The target is UPF0235 protein Arcve_1935, from Archaeoglobales.

Target sequence: MKIRDAIKAASNGVYISIEVTPNSKQSCVYGYNEWRKSIAVRVKAPPKGGKANAEIVELFSKIFRKKVEIVKGHTSSQKVIFVHSASPQEVESLLVKSLEK

Starting binder: MSEEEFRRLRGELSDRADDLANALEDKFFEKNGIAPIQVLSQEAMAAVMRAFFKENRKEHDALWAEYDRELAELERRYNQ

Co-folded model of the target and the binder:
Amino acid sequence: MKIRDAIKAASNGVYISIEVTPNSKQSCVYGYNEWRKSIAVRVKAPPKGGKANAEIVELFSKIFRKKVEIVKGHTSSQKVIFVHSASPQEVESLLVKSLEK
Amino acid sequence: MSEEEFRRLRGELSDRADDLANALEDKFFEKNGIAPIQVLSQEAMAAVMRAFFKENRKEHDALWAEYDRELAELERRYNQ
């Protein structure tokens, strides 16, 4: 149904599925891809050179105020991040707030 | 072509490129004993990805170059 479908609980945090659009004017969470069950994200960095991944980590670390790492899809627009020390409810709430901005 | 058809075809190109990129990454991680969705420190993952590109730069660059060519052609067809 919802953003929660992009979130998977783990013992020490949560995994979040995201879909990244590079070369944008802003760095932000902007939507939800229901078909892929992924949070839609824009970054300013180009798709090459690893800068997009650094920008993603920075963006989500600021949103969640937690340590964030990319765990899958390092060279793909379809990525999985891990948010340390977070619950699914906490992450969902903060993502909703980010979409309202 | 229609905007709907353009969006569909563009999505198919992106999906194919992402699938190839993910497959290349998965193969490298398996070869190097890194479990799927294994959490590594930022520094450790950076080192892994440097090694990935050292071994796979040619294939990685080729798949994205093909994507770029196909996307440019699709955009040309849509804008005619």

All structures and binding effects described here were computed, and none was measured experimentally.

The first variant, E25K, was predicted to bind more weakly than the starting design. Glu25, in the binder's first helix, had rested against the target's Gly73 and His74, hydrogen bonding to the backbone from Gly73 to Thr75 and to the His74 side chain. The lysine variant could not be placed reliably. A carboxylate can accept hydrogen bonds from backbone NH groups and lysine cannot, which probably explains the loss. The starting design remained the current lead.

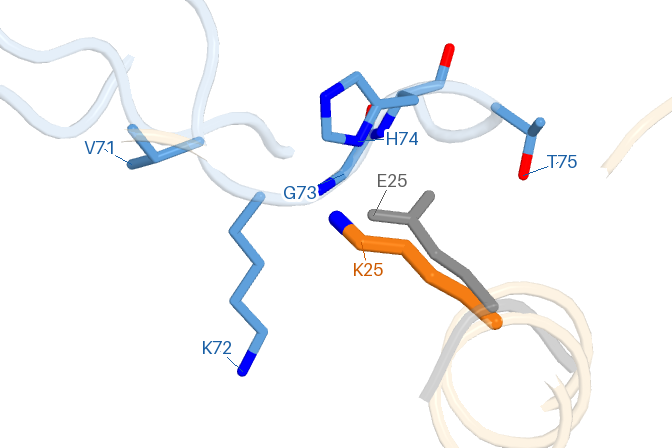
E25K laid onto the earlier pose beside target residues Val71 to Thr75, with the old side chain gray, the new one orange and the target's residues blue. Here and below, any dashes link polar atoms that lie close in one sampled model; only those that persist from model to model count as bonds in the text.

With I37Y, the binder was predicted to bind much more tightly. Ile37, in the loop between the helices, had lain against the target's Tyr15. Tyrosine kept that contact, reached the target's Lys72 and Val80, and formed a hydrogen bond from its own backbone to Tyr15. The ring appeared to cover more of this largely nonpolar strand surface. This variant became the current lead.

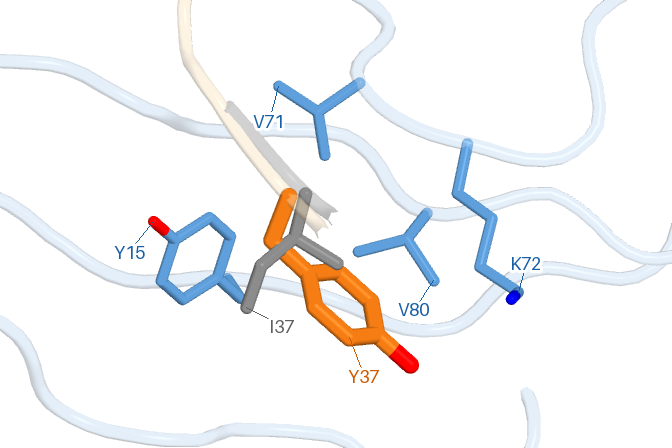
I37Y with the target's Tyr15, Val71, Lys72 and Val80.

A21Y/E25H/S41N/H60Q was predicted to bind far more weakly than the current lead, and its position on the target was uncertain. Binder Ala21 had only grazed the target's Thr75 and Ser76, loop residue Ser41 had brushed the target's Glu69, and His60, in the second helix, had leaned on Thr75. Losing the Glu25 carboxylate was a likely cause, although a bulky tyrosine at 21 could also have crowded the target loop.

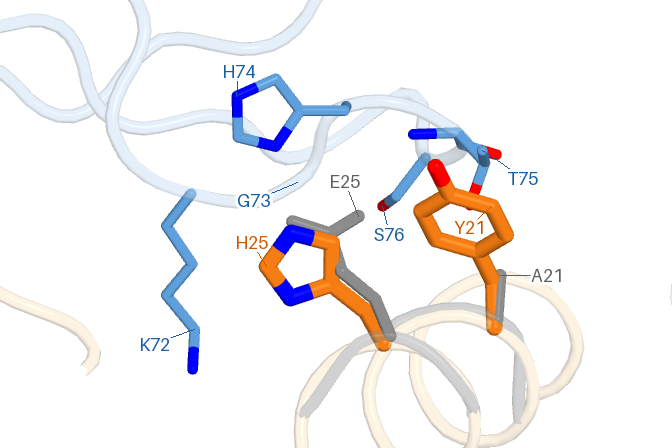
E25H and A21Y laid onto the earlier pose, beside target residues Lys72 to Ser76.

The combination G11R/D18N/H60N/L63I was predicted to bind more tightly and became the current lead. In the first helix, the new Arg11 just reached the target's Trp35. Asn18 retained the aspartate's hydrogen bonds to target Ser77 and its packing against Gln78, but lost the bonds to Ser76 and Gln78. Asn60 touched the target's Thr75 more lightly than histidine had, and position 63 stayed out of steady contact. Elsewhere, binder Trp64 gained a hydrogen bond to the Thr75 backbone. That bond may have helped, but no single mutation could be credited.

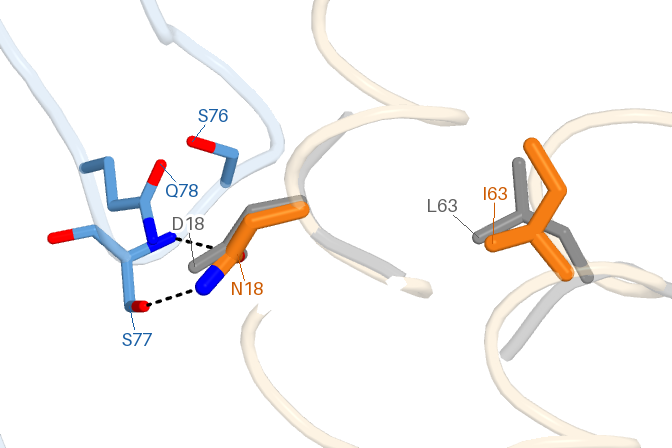
D18N and L63I, with the target's Ser76, Ser77 and Gln78.

Q38E left predicted binding essentially unchanged and was not kept. Both glutamine and glutamate at this binder loop position made only glancing contact with the target's Val71, so the added charge apparently had little to interact with.

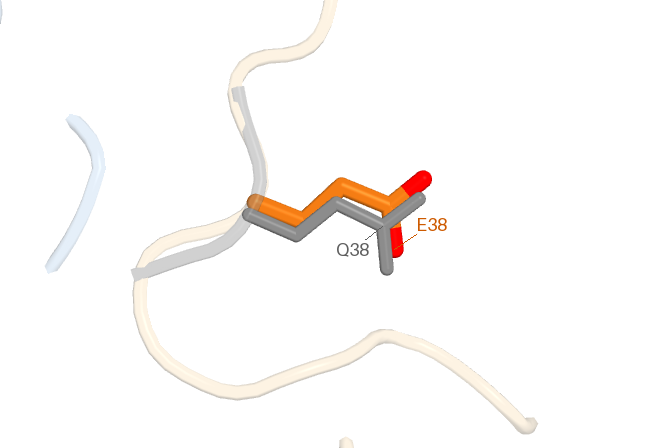
Q38E, with no target residue near enough to be drawn.

Much weaker binding was predicted for A21F/E25R/F29I/V39L, which yielded no dependable model of the complex. In the current lead, binder Phe29 lay against the target's His74, and loop residue Val39 against the target's Val71 and Phe82. The variant reshaped both nonpolar contacts, enlarged Ala21 and reversed the charge at 25. Arginine is poorly suited to accepting hydrogen bonds, so that mutation was a strong suspect, though it was not isolated.

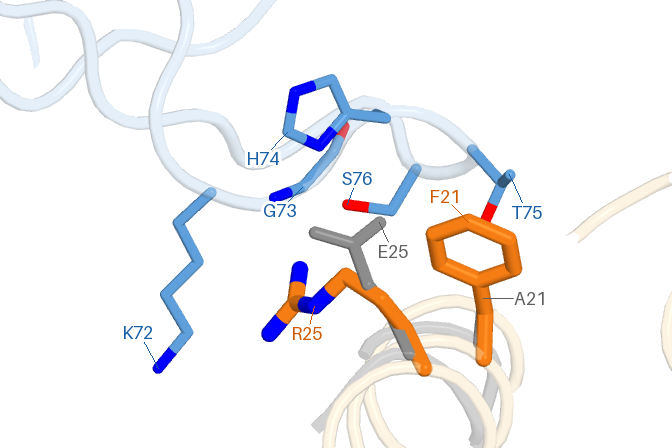
E25R and A21F superimposed on the earlier pose, with target residues Lys72 to Ser76.

D15N/Q38W/L40N/F53Q was also predicted to bind far more weakly, with no clear binding geometry. Binder Asp15, in the first helix, had formed a salt bridge with the target's Arg36 and a hydrogen bond to its Gln78, while Phe53, in the second helix, had pressed against target Thr75. Loop residues Gln38 and Leu40 had been peripheral. Neutralizing the aspartate and making position 53 polar could each have mattered, and this variant showed that retaining Glu25 was not sufficient.

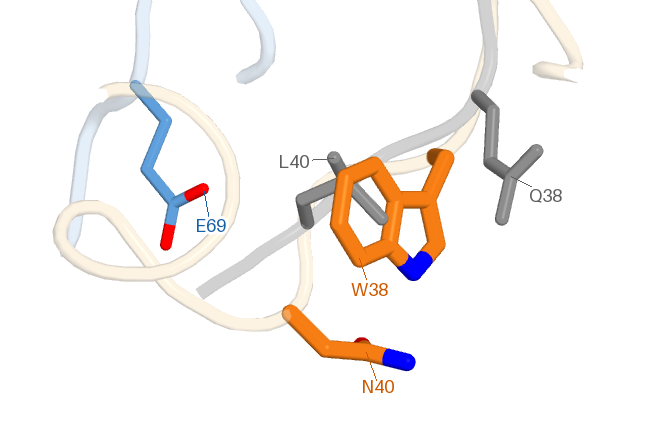
Q38W and L40N near the target's Glu69.

N18D/Y37L/N60H/I63L was predicted to bind about as tightly as the current lead, which stayed in place. It restored the starting residues at 18, 60 and 63. His60 again leaned on the target's Thr75 and the Trp64 hydrogen bond disappeared. Binder Asp15 lost its bond to target Gln78, while Asp19 gained a salt bridge to target Arg36 and Asn22 a bond to the Gln78 backbone. Leu37 reproduced tyrosine's backbone hydrogen bond and its packing against the target's Tyr15, Lys72 and Val80, missing only a hydrogen bond that tyrosine made to Lys72 in the current lead. This suggested that covering the patch mattered more than aromaticity, although the mutations may have offset one another.

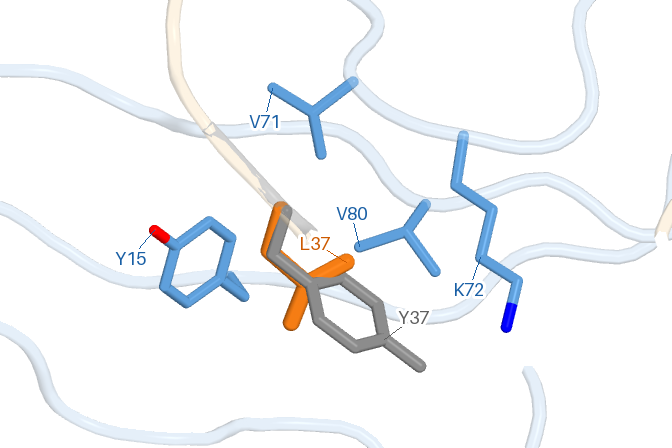
Y37L with the target's Tyr15, Val71, Lys72 and Val80.

Q42A made no appreciable difference to predicted binding and was set aside. Gln42, at the start of the binder's second helix, had skimmed the target's Val57, Val68 and Glu69. Alanine made no lasting contact, so those light touches seemed dispensable.

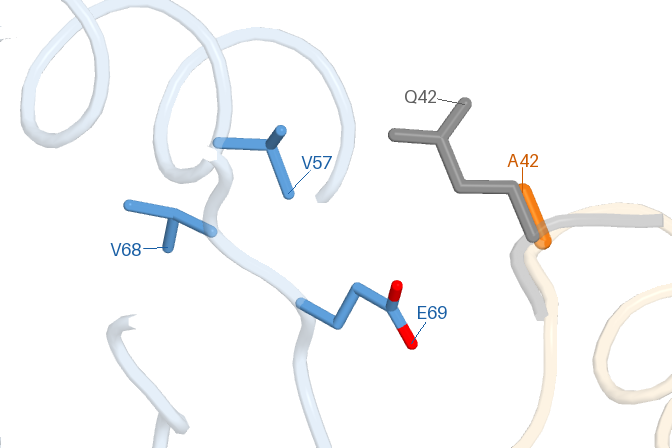
Q42A near the target's Val57, Val68 and Glu69.

For D15S/A21F/E25K/Y37D, the prediction was much weaker binding and an unresolved placement. The binder lost the acid that paired with the target's Arg36, gained bulk beside target Thr75 and Ser76, and presented a charged aspartate to the patch around target Tyr15 and Val80. It also carried E25K, already unfavorable alone, so the effects of the other mutations could not be separated.

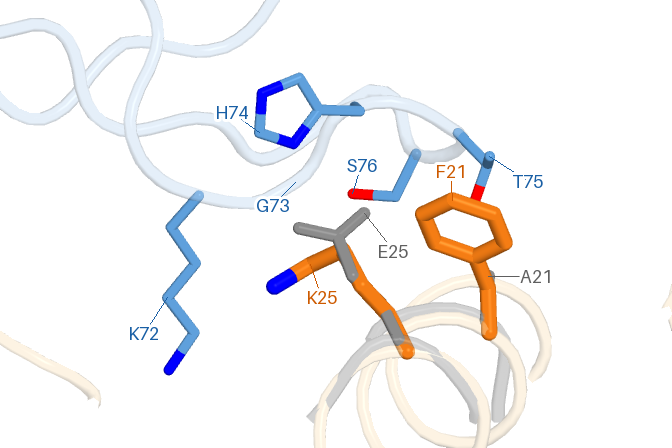
E25K and A21F laid onto the earlier pose, next to target residues Lys72 to Ser76.

The single mutation M49Y produced a variant predicted to bind far more weakly. Met49, in the binder's second helix, had packed against the target's His74 together with Phe29 and Met45. No trustworthy complex emerged with tyrosine. A flexible methionine can mold itself around a histidine ring, whereas the wider, rigid tyrosine probably did not fit.

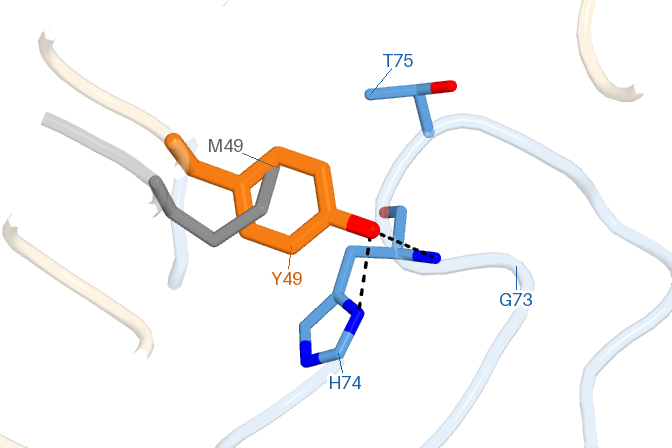
M49Y with the target's Gly73, His74 and Thr75.

N18A/I34V/Q42A/A51G was predicted to bind more tightly, and all four mutations passed into the current lead. Ala18 gave up the hydrogen bonds to the target's Ser77, still lay against its Gln78, and bonded to Ser76 through the binder backbone. Along the same helix, Asp19 gained a salt bridge with target Arg36, Ala21 settled against Ser76, and Asn22 met target Lys72. Positions 34 and 51 had no steady target contact before or after, and Q42A, which left only a faint touch on target Glu69, had been neutral alone. The smaller residue at 18 may have let the helix seat more closely, but it was not tested separately.

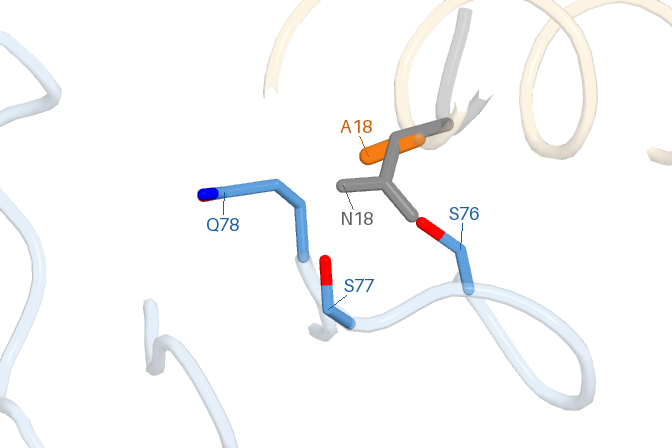
N18A with the target's Ser76, Ser77 and Gln78.

A18I/M45S/F52Y/F53L was predicted to bind much more weakly, and its docking was ambiguous. It put a branched side chain where Ala18 sat close to the target's Ser76 and Gln78. In the second helix, it shortened Met45 beside target His74, and altered both Phe53, which rested on target Thr75, and Phe52, which only just reached it. Either crowding at 18 or poorer packing around the target loop could have been responsible.

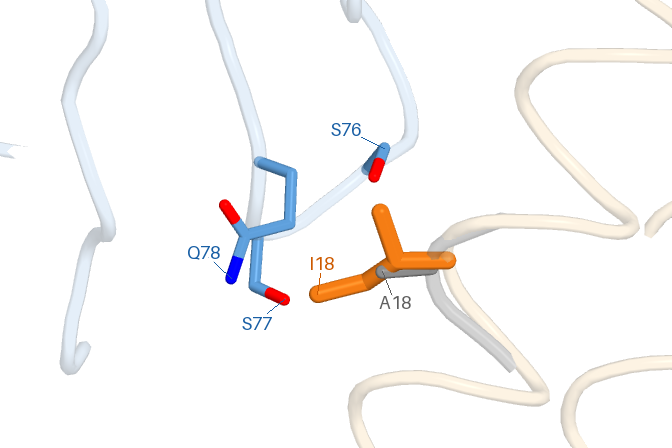
A18I superimposed on the earlier pose, beside the target's Ser76, Ser77 and Gln78.

Far weaker binding was likewise predicted for A18Y/D19E/Y37S/F52S, for which no convincing arrangement was found. Tyrosine added considerable bulk at 18, and glutamate lengthened the binder side chain that paired with the target's Arg36. Serine at 37 was presumably too small to span the target's Tyr15, Lys72 and Val80, while serine at 52 removed a ring near target Thr75. The individual costs remained unknown.

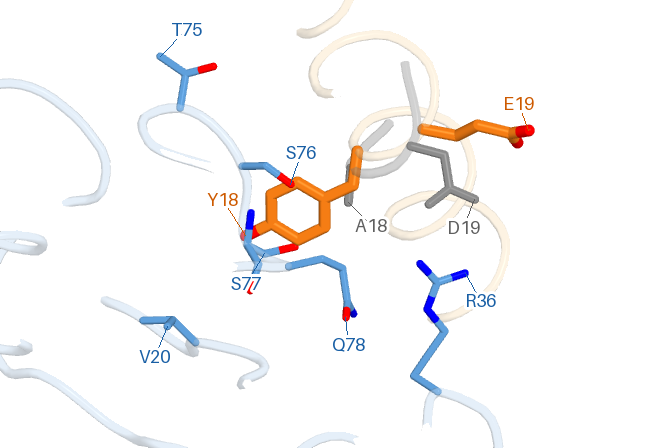
A18Y and D19E laid onto the earlier pose, with the target's Val20, Arg36 and Thr75 to Gln78.

E25S alone was predicted to bind much more weakly, leaving the binder without a well-defined position. Serine introduced no positive charge or extra bulk, so the result pointed to the loss of glutamate itself. A short hydroxyl side chain probably could not replace the carboxylate's hydrogen bonds to the target's Gly73 and His74.

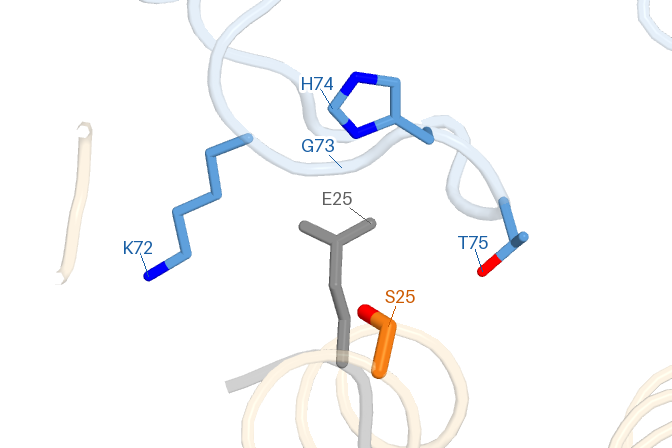
E25S with target residues Lys72 to Thr75.

A18D/Q38E/F53G/W64V gave a variant predicted to bind far more weakly, again without a reliable complex. Aspartate at 18 had been accommodated in earlier designs, and Q38E had been neutral alone. Suspicion therefore fell on the second helix, where the binder lost both Phe53's packing against the target's Thr75 and Trp64's hydrogen bond to that residue's backbone. Glycine may also have destabilized the helix.

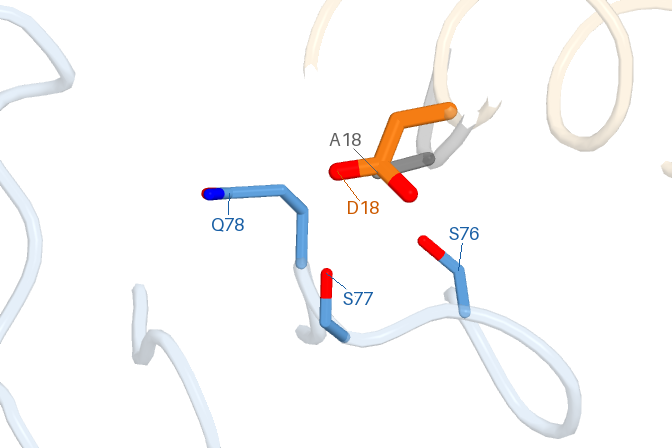
A18D laid onto the earlier pose, near the target's Ser76, Ser77 and Gln78.

With M45N, the binder was predicted to bind more weakly. Met45 had made nonpolar contact with the target's His74, and asparagine replaced this with a hydrogen bond. Binder Asp61 also gained a salt bridge to the target's Lys48. These polar gains apparently did not make up for the methionine's packing against the ring.

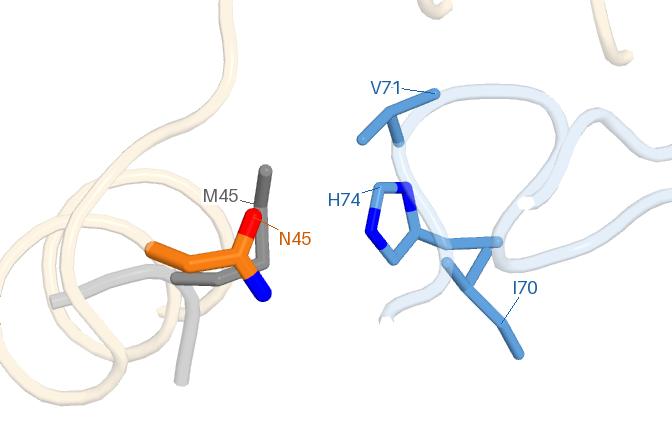
M45N with the target's Ile70, Val71 and His74.

N22S/V39Y/D61Y/W64Y was predicted to bind much more weakly. Ser22 kept a hydrogen bond to the target's Ser76 but lost asparagine's contacts with target Lys72 and the Gln78 backbone. Tyr39 left the target's Val71 and Phe82, instead lying against its Glu69 and His84 and bonding to its Lys67. Tyr61, like aspartate, only brushed target Lys48, and Tyr64 preserved the bond to the target's Thr75 backbone. Binder Glu25 gained contacts with Thr75 but lost its bond to the His74 side chain, and Asn60 no longer packed against Thr75. The changes at 22 and 39 were plausible causes, though neither was isolated.

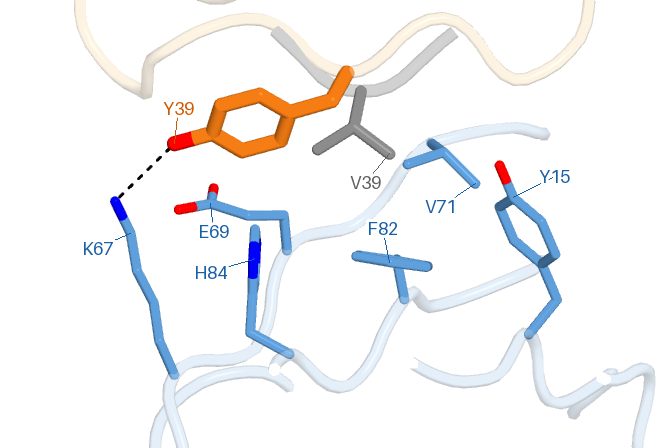
V39Y with the target's Tyr15, Lys67, Glu69, Val71, Phe82 and His84.

The best design overall was the lead established by N18A/I34V/Q42A/A51G. It differed from the start by G11R/D18A/I34V/I37Y/Q42A/A51G/H60N/L63I and was predicted to bind much more tightly, with a confidently modelled interface.

Final binder: MSEEEFRRLRRELSDRAADLANALEDKFFEKNGVAPYQVLSAEAMAAVMRGFFKENRKENDAIWAEYDRELAELERRYNQ

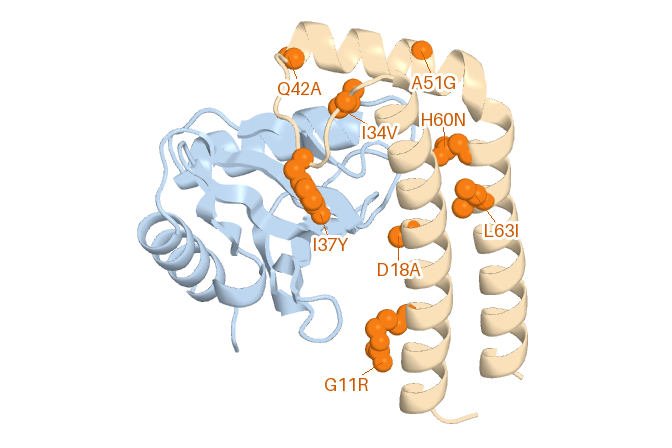
The whole final complex, with the target pale blue, the binder pale orange and side chains that differ from the start as orange spheres.

The predictions favored a binder that gripped the target loop from Gly73 to Ser77. Glutamate at binder position 25 supplied hydrogen bonds to that loop, and every variant replacing it fared worse. Around the target's His74, the favored residues were nonpolar Phe29, Met45 and Met49, and either asparagine at 45 or tyrosine at 49 was enough to weaken predicted binding. Binder Phe53, Asn60 and Trp64 surrounded the target's Thr75, although their separate contributions were not established.

On the target's strands, the clearest predicted gain came from tyrosine at binder position 37, covering Tyr15, Lys72 and Val80. Leucine made similar contacts, while compact Val39 suited the target's Val71 and Phe82. Along the first helix, the best design had alanines at 18 and 21, Asn22 bonding to the target's Ser76 and Gln78, and aspartates at 19 and 26 pairing with the target's Arg36 and Lys72, respectively. Binder Asp15 still touched Arg36 but lay close to the like-charged target Glu19. Bulky residues at 18 or 21, and small polar ones at 37, appeared only in combinations predicted to bind far more weakly, making them tentative things to avoid. Binder positions 38 and 42 tolerated the single mutations tried and appeared to contribute little.